# Exploring a nanobody's interface with a PadR domain protein

The target is the transcription regulator PadR N-terminal domain-containing protein.

Target sequence: MSQESEIKIQNFTRFYALVLLKSKESITGYYILKKLKSDLKKNASPTYVYDFLKSLKKRGFIEETKSLKSKKSAGYHLTFEGKVFVENVFLRFNNLIEVSLRSNLKVCVGCGITIYDSVYTKIIGDKELNFCCKYCAKEFKISN

Starting nanobody, numbered sequentially along the chain: EVQLVESGGGLVQAGGSLRLSCVASGITISNYGMAWYRQPPGNERDWVATIYKGKTDYADSVKGRFTVSRDNAKNTLYLQMNSLEPEDTATYYCWDYFNQIWGQGTLVTVSS

Predicted starting complex, target first:
Amino acid sequence: MSQESEIKIQNFTRFYALVLLKSKESITGYYILKKLKSDLKKNASPTYVYDFLKSLKKRGFIEETKSLKSKKSAGYHLTFEGKVFVENVFLRFNNLIEVSLRSNLKVCVGCGITIYDSVYTKIIGDKELNFCCKYCAKEFKISN
Amino acid sequence: EVQLVESGGGLVQAGGSLRLSCVASGITISNYGMAWYRQPPGNERDWVATIYKGKTDYADSVKGRFTVSRDNAKNTLYLQMNSLEPEDTATYYCWDYFNQIWGQGTLVTVSS
């Protein structure tokens, strides 16, 4: 069963490309295209995938891997900045998924991190709001 | 809503030092990646430094001269800039990797 893809911020092709970049030391655009097809049954446009890689490179999140001893294909690996970027993207999606799947988990209303242990709670109006720390609780501004 | 406010910029002579601050609200900076970027006059924003989970990295042009750090109690990101050069003249911005939000920037001018 295939489902019509969905959410505006969900660029699942791009998200999965980041998963693959994180999971291997070095990969090619061709590898990404193959894994999209094999893992997700998605025939992504090569132009789309390579343009995404170009944008990541321009932002300094990936760079070409030079010591693969392969002269034909350029592999890419995450830079330190790229690893930070990808992990923060994954953290954001993971928090949304965990809240959806495990209703007993709480998310900081201020910064969006999942709270596994102690929460800072604050009652504002008739709502009890959860925060990961006192700074998020202190600085939080409620919008009507 | 995350807000980032930079301060500490100004005019400084070459060889001098400055410390920039970025005060964050709506985000607990110890949990996320944070970075400093700079935009020299008439140019694109360039990456300067990143801090995440106790690890740091720097652009080659600032290694050994600049230090990124944070004070979790004050929810503040710092950039200590030493041995400043005229080429360091730029508007400096802090950046939040999680929300992809910039601060408003603080101008640093290095004169000879």

All structures and outcomes here come from computed predictions, with no measurement of binding behind them.

## Step 1: Y97L

Problem: Can leucine stand in for tyrosine at position 97, in the binder's CDR3 loop?

Solution: Predicted affinity falls steeply, and the starting design stays. Y97 rests against the target's V84, F85 and N88, whereas the leucine variant has no reliable placement. Leucine is hydrophobic but may be too small to cover this stretch of helix.

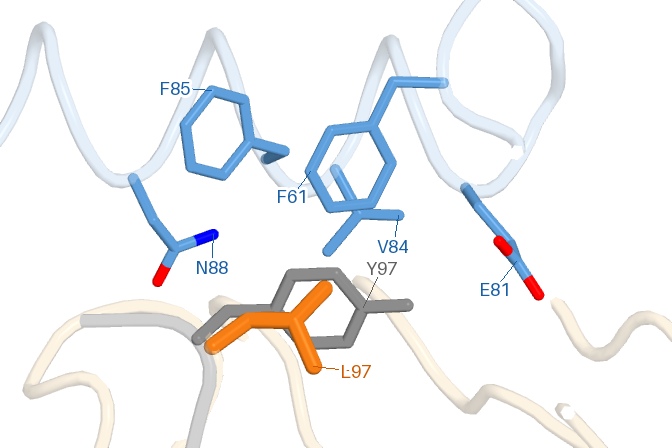
Y97L is overlaid on the earlier pose, with the old side chain gray, the new one orange and target residues including V84, F85 and N88 blue. Dashes in these pictures mark polar contacts in a single prediction; the text goes by what most predictions agree on, which may be fewer bonds.

## Step 2: Y97F

Problem: What if the same position keeps its ring and loses only the hydroxyl?

Solution: Y97F also scores far below the starting design and is dropped. The packing against target V84, F85 and N88 gives way to an uncertain pose. The hydroxyl seems to matter, although Y97 shows no hydrogen bond to the target here, so the contacts do not explain why.

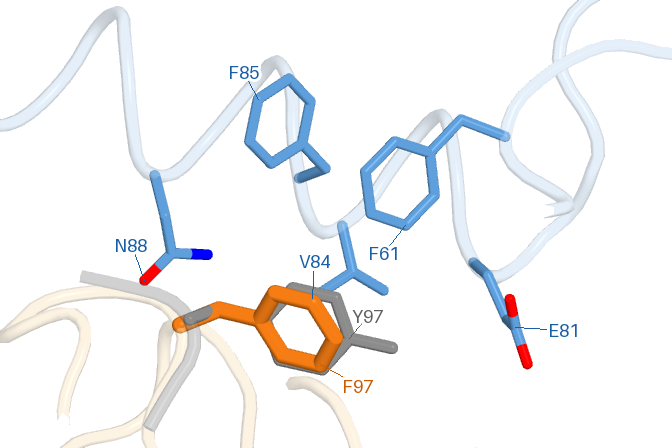
Y97F is laid onto the earlier pose beside target V84, F85 and N88.

## Step 3: F98Y

Problem: How does the binder respond to a hydroxyl added to the next CDR3 ring?

Solution: F98Y comes out ahead in the prediction and becomes the best design so far. Tyrosine keeps phenylalanine's packing against target L91 and R92 and adds a hydrogen bond to target N95. Reaching a polar partner without giving up the ring probably accounts for the gain.

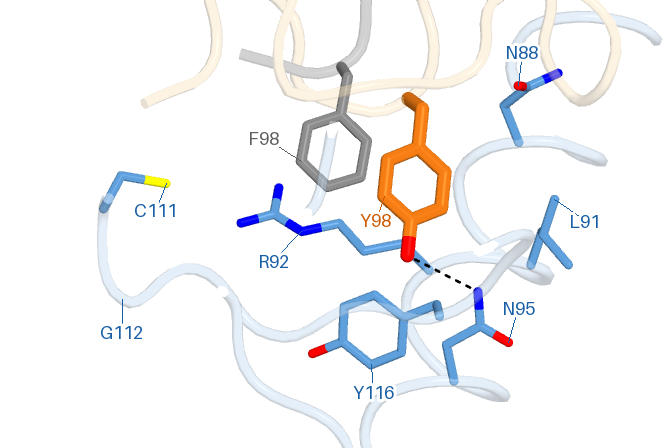
F98Y is shown with target residues including L91, R92 and N95.

## Step 4: G26S

Problem: What follows when a CDR1 glycine becomes a small, polar serine?

Solution: Predicted affinity falls, so glycine stays. G26 grazes target I113, C132 and C133, and serine is similarly marginal beside target C111, I113, C132 and C136. Such faint contacts offer no clear reason for the loss.

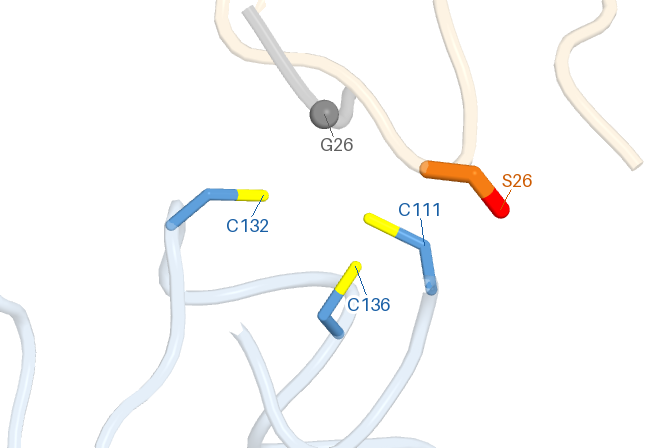
G26S appears with target C111, C132 and C136.

## Step 5: Y98R

Problem: Does a long, positively charged arginine suit binder position 98?

Solution: The change is predicted to be severely damaging and is set aside. Y98 lies against target L91 and R92 and bonds to N95, but with arginine the binder cannot be placed with confidence. Loss of the ring and repulsion from target R92 are both plausible causes.

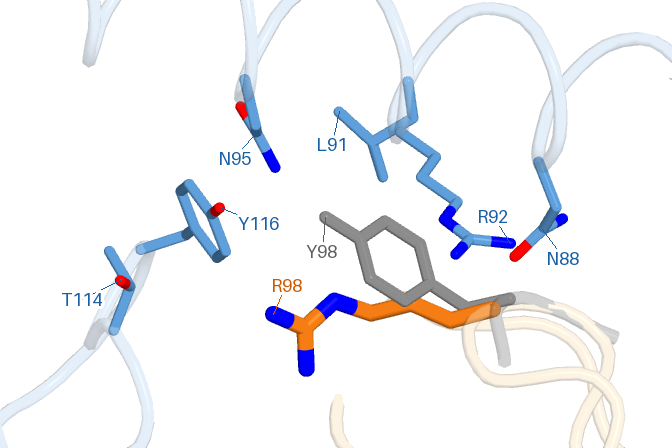
Y98R is superimposed on the earlier pose near target L91, R92 and N95.

## Step 6: Y98D

Problem: How does the opposite charge, a short aspartate, fare there?

Solution: Y98D comes out far behind in the prediction, and tyrosine remains. Aspartate could in principle pair with target R92, yet no dependable pose emerges. It probably lacks the surface and reach that let tyrosine also engage target L91 and N95.

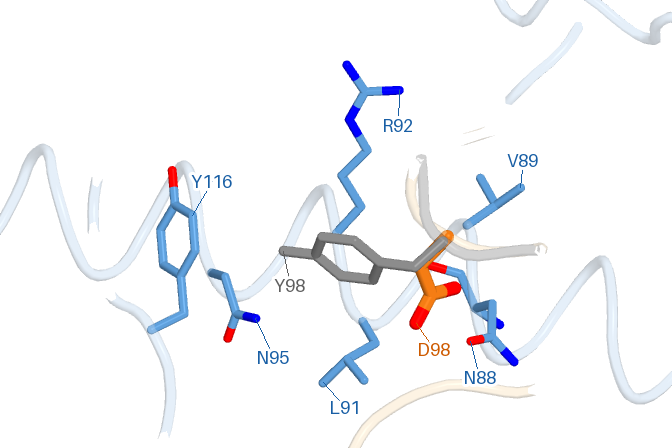
Y98D is overlaid on the earlier pose beside target L91, R92 and N95.

## Step 7: S30E+N99S

Problem: What is the joint effect of glutamate at position 30 in CDR1 and serine at position 99 in CDR3?

Solution: Predicted affinity rises, and both changes join F98Y in the best design so far. Position 30 has no lasting contact with the target before or after, and S99 only brushes target R92, as N99 does just before the change. Elsewhere, binder Y37 and Y97 gain hydrogen bonds to target E81, and Y97 also packs against it. The benefit may therefore be indirect, and neither change can be credited alone.

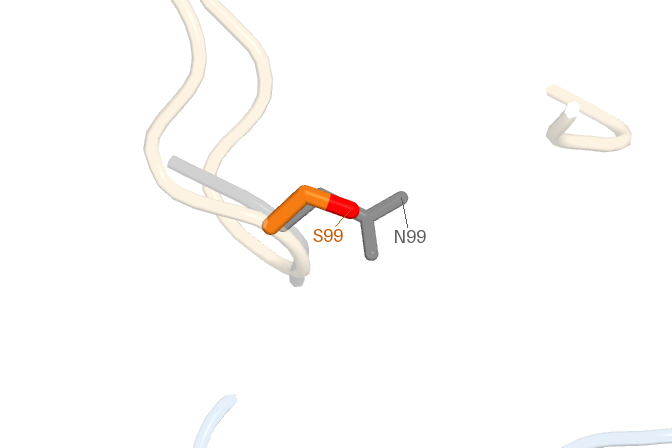
N99S is shown with no target residue near enough to draw.

## Step 8: Y97K

Problem: Is a flexible, positively charged lysine an option at binder position 97?

Solution: Y97K scores far below the best design so far and is discarded. Y97 now hydrogen-bonds to target E81 and packs against E81, V84, F85 and N88, while lysine leaves the pose unresolved. Any attraction to that glutamate apparently cannot replace tyrosine's broad fit.

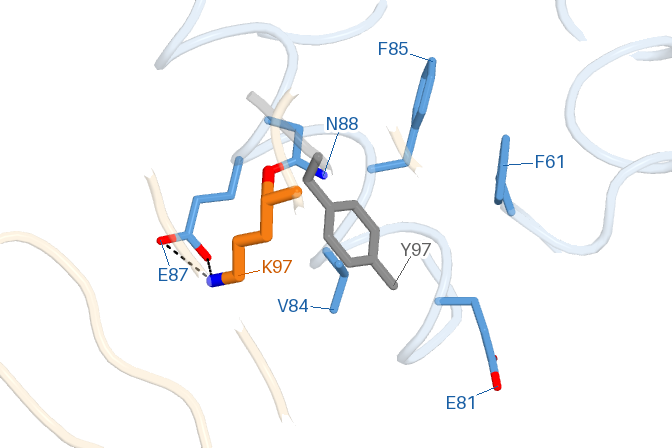
Y97K is drawn among target residues including E81, V84, F85 and N88.

## Step 9: Y32L

Problem: What happens when the CDR1 tyrosine at position 32 becomes leucine?

Solution: Predicted affinity falls sharply, so Y32 is retained. Its contact is with target L91, and the variant has no trustworthy pose. Leucines often pack well together, which suggests that this site needs something more specific, perhaps a flat ring or a longer reach.

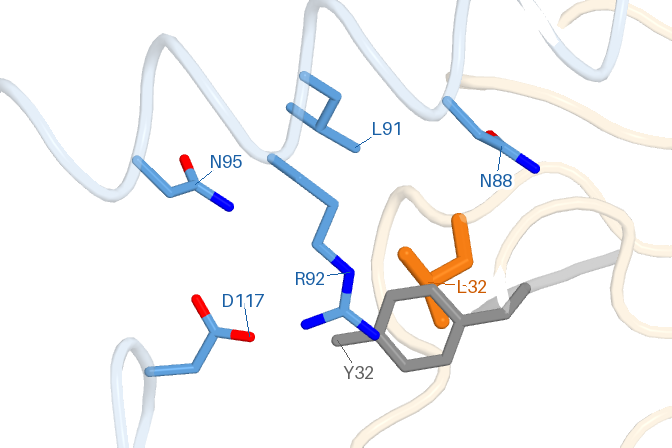
Y32L appears with target residues including N88, L91 and R92.

## Step 10: Y98E

Problem: Glutamate reaches one carbon farther than aspartate, so how does it do at binder position 98?

Solution: It comes out far behind in the prediction and is not kept. Tyrosine's contacts with target L91, R92 and N95 again give way to an uncertain arrangement. Since both charges fare badly here, the missing aromatic side chain is a likelier common cause than the sign of the charge.

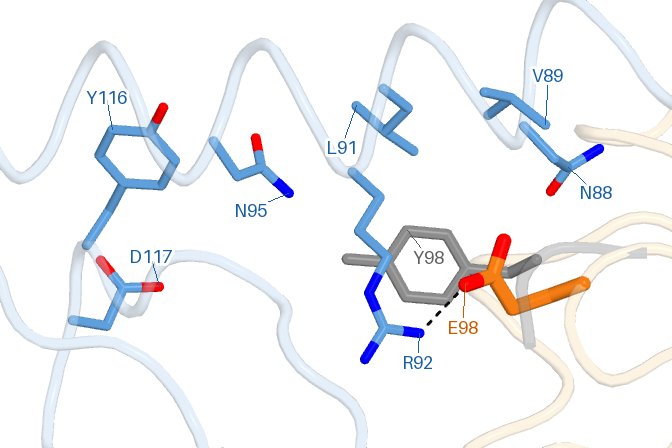
Y98E is shown with target residues including L91, R92 and N95.

## Step 11: D57G

Problem: What does removing the aspartate side chain at position 57 in CDR2 do?

Solution: D57G is predicted to be advantageous and is carried forward with S30E+F98Y+N99S. D57 packs against target F80, which glycine only skims. Binder W95 gains packing against target R59, while binder Y37 and Y97 lose the contacts with target E81 that appear in step 7. Taking a charge away from a hydrophobic ring may help, as may glycine's flexible backbone.

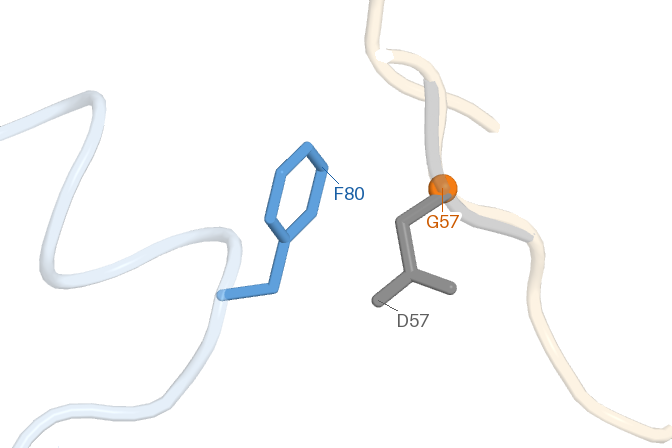
D57G is shown beside target F80, with the old binder laid onto the new pose.

## Step 12: G33Y

Problem: How does the design respond when the CDR1 glycine at position 33 grows into tyrosine?

Solution: The variant scores far below the best design so far, which keeps its glycine. G33 hydrogen-bonds to target N88 through its backbone, and no convincing pose is found with tyrosine. Such a close backbone approach probably leaves little room for a bulky ring.

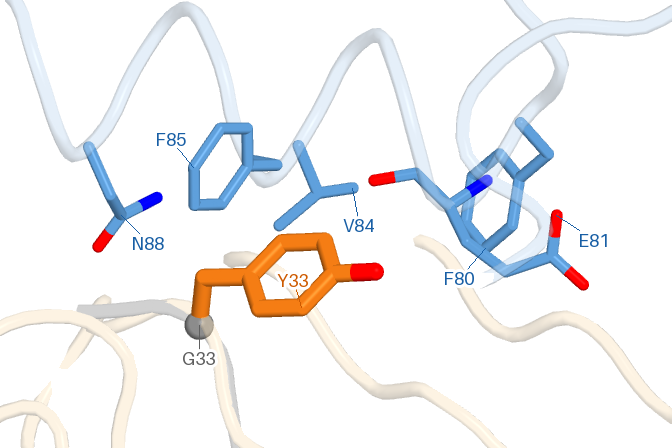
G33Y is laid onto the earlier pose near target V84, F85 and N88.

## Step 13: Y52F

Problem: Does it matter whether the CDR2 ring at position 52 carries a hydroxyl?

Solution: Y52F is predicted to be tolerated, with no clear gain, so Y52 stays. Both rings lie against target V84 and E87. Phenylalanine also meets target N88, and binder W47 picks up target F80. The starting design's hydrogen bond from Y52 to target E87 is already absent, which may explain why the hydroxyl is dispensable.

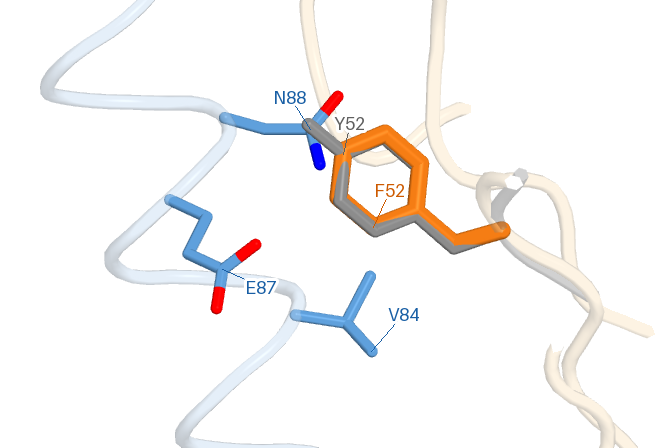
Y52F appears with target V84, E87 and N88, with the old binder overlaid on the new pose.

## Step 14: I27V

Problem: What comes of shortening a CDR1 isoleucine to valine?

Solution: Predicted affinity is essentially unchanged, and I27 remains. Neither residue keeps up a contact with the target, consistent with a conservative change outside the main interface.

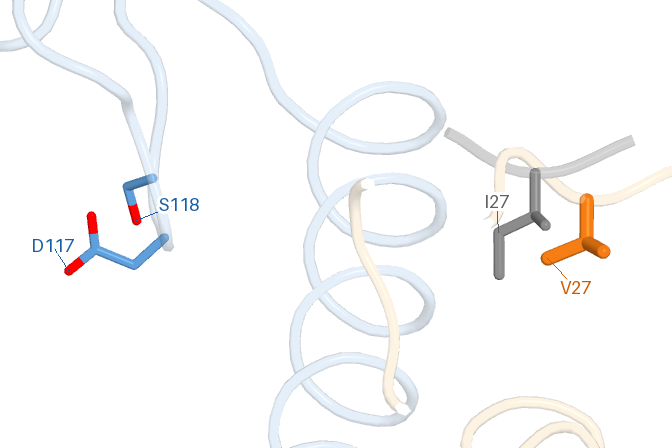
I27V is drawn with target D117 and S118.

## Step 15: Y32H+W95D

Problem: How do histidine at position 32 in CDR1 and aspartate at position 95 in CDR3 fare together?

Solution: The pair is predicted to be highly damaging, and neither change is kept. Beforehand, binder Y32 covers target L91 and binder W95 sits against target R59 and F61. Afterwards, the pose is in doubt. Smaller, more polar side chains may weaken both patches, but their separate effects cannot be told apart.

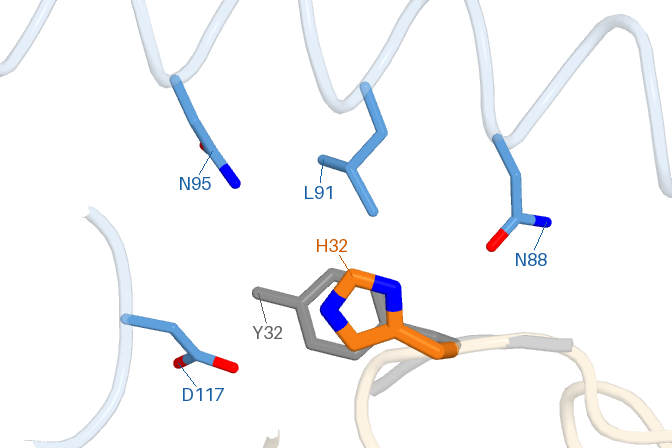
Y32H is superimposed on the earlier pose near target N88, L91 and N95.

## Step 16: G26R

Problem: What does a long, charged arginine do in place of glycine at CDR1 position 26?

Solution: G26R scores about level with the best design so far and is not adopted. Glycine has no persistent target contact at this stage, whereas arginine reaches target C111 and the binder shifts. An added contact evidently need not raise predicted affinity.

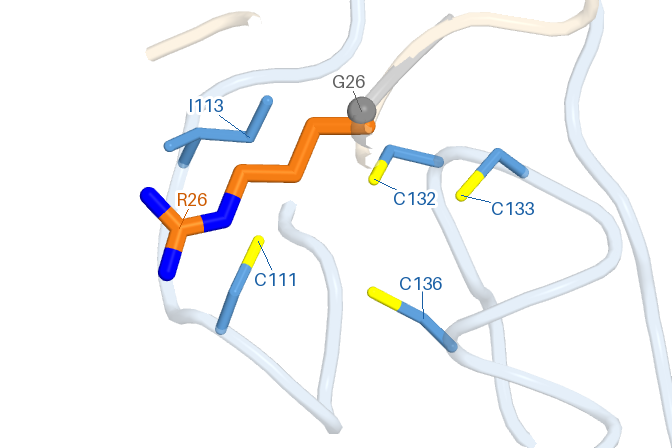
G26R is shown near target C111, I113 and C132, with the old binder laid onto the new pose.

## Step 17: Y98H

Problem: Can histidine, a smaller and more polar ring, serve at binder position 98?

Solution: Y98H comes out behind in the prediction, so tyrosine stays. Histidine still packs against target R92 and forms a backbone hydrogen bond with it, but loses target L91 and N95. The binder moves, bringing its W47 against target F80 and its Y93 against target M1. The setback is milder than with the charged replacements, suggesting that a ring preserves part of tyrosine's role.

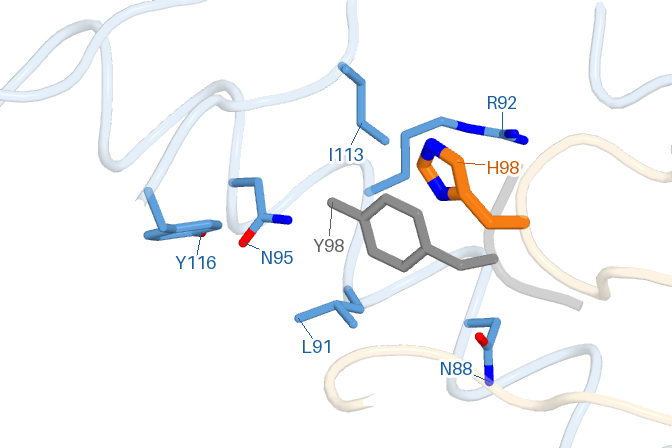
Y98H appears with target residues including L91, R92 and N95.

## The resulting design and what the target favors

The best design overall carries S30E+D57G+F98Y+N99S. It scores far above the starting nanobody, and its interface is predicted with confidence.

Final sequence: EVQLVESGGGLVQAGGSLRLSCVASGITIENYGMAWYRQPPGNERDWVATIYKGKTGYADSVKGRFTVSRDNAKNTLYLQMNSLEPEDTATYYCWDYYSQIWGQGTLVTVSS

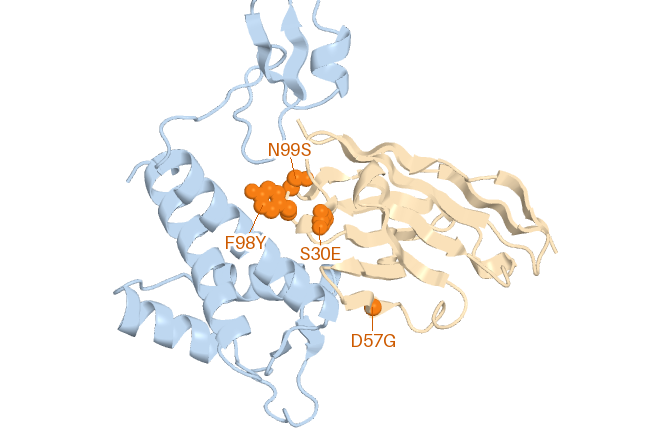
The whole final complex shows the target in pale blue and the binder in pale orange, with side chains that differ from the start as orange spheres.

The predictions favor a binder that lays aromatic side chains along the target's helical surface from F80 to N95. At binder position 97, against target V84, F85 and N88, they favor tyrosine even over phenylalanine. At position 98, tyrosine is the best residue tried, combining packing on target L91 and R92 with a hydrogen bond to N95. In CDR1, they favor Y32 against target L91 and glycine at position 33, whose backbone bonds to target N88.

Around this core, binder position 52 accepts either tyrosine or phenylalanine, and position 57 does better with glycine than aspartate beside target F80. Binder W95 lies against target R59 and F61, though it is never changed alone, and E30 and S99 are supported only as a pair. Binder Y37, W47, T50 and K55 complete the modelled interface, but their preferences are untested.

The predictions argue against leucine at binder position 32 or 97, the charged residues tried at 97 and 98, histidine at 98, and bulk at 33. The changes tried at peripheral positions 26 and 27 bring no predicted benefit.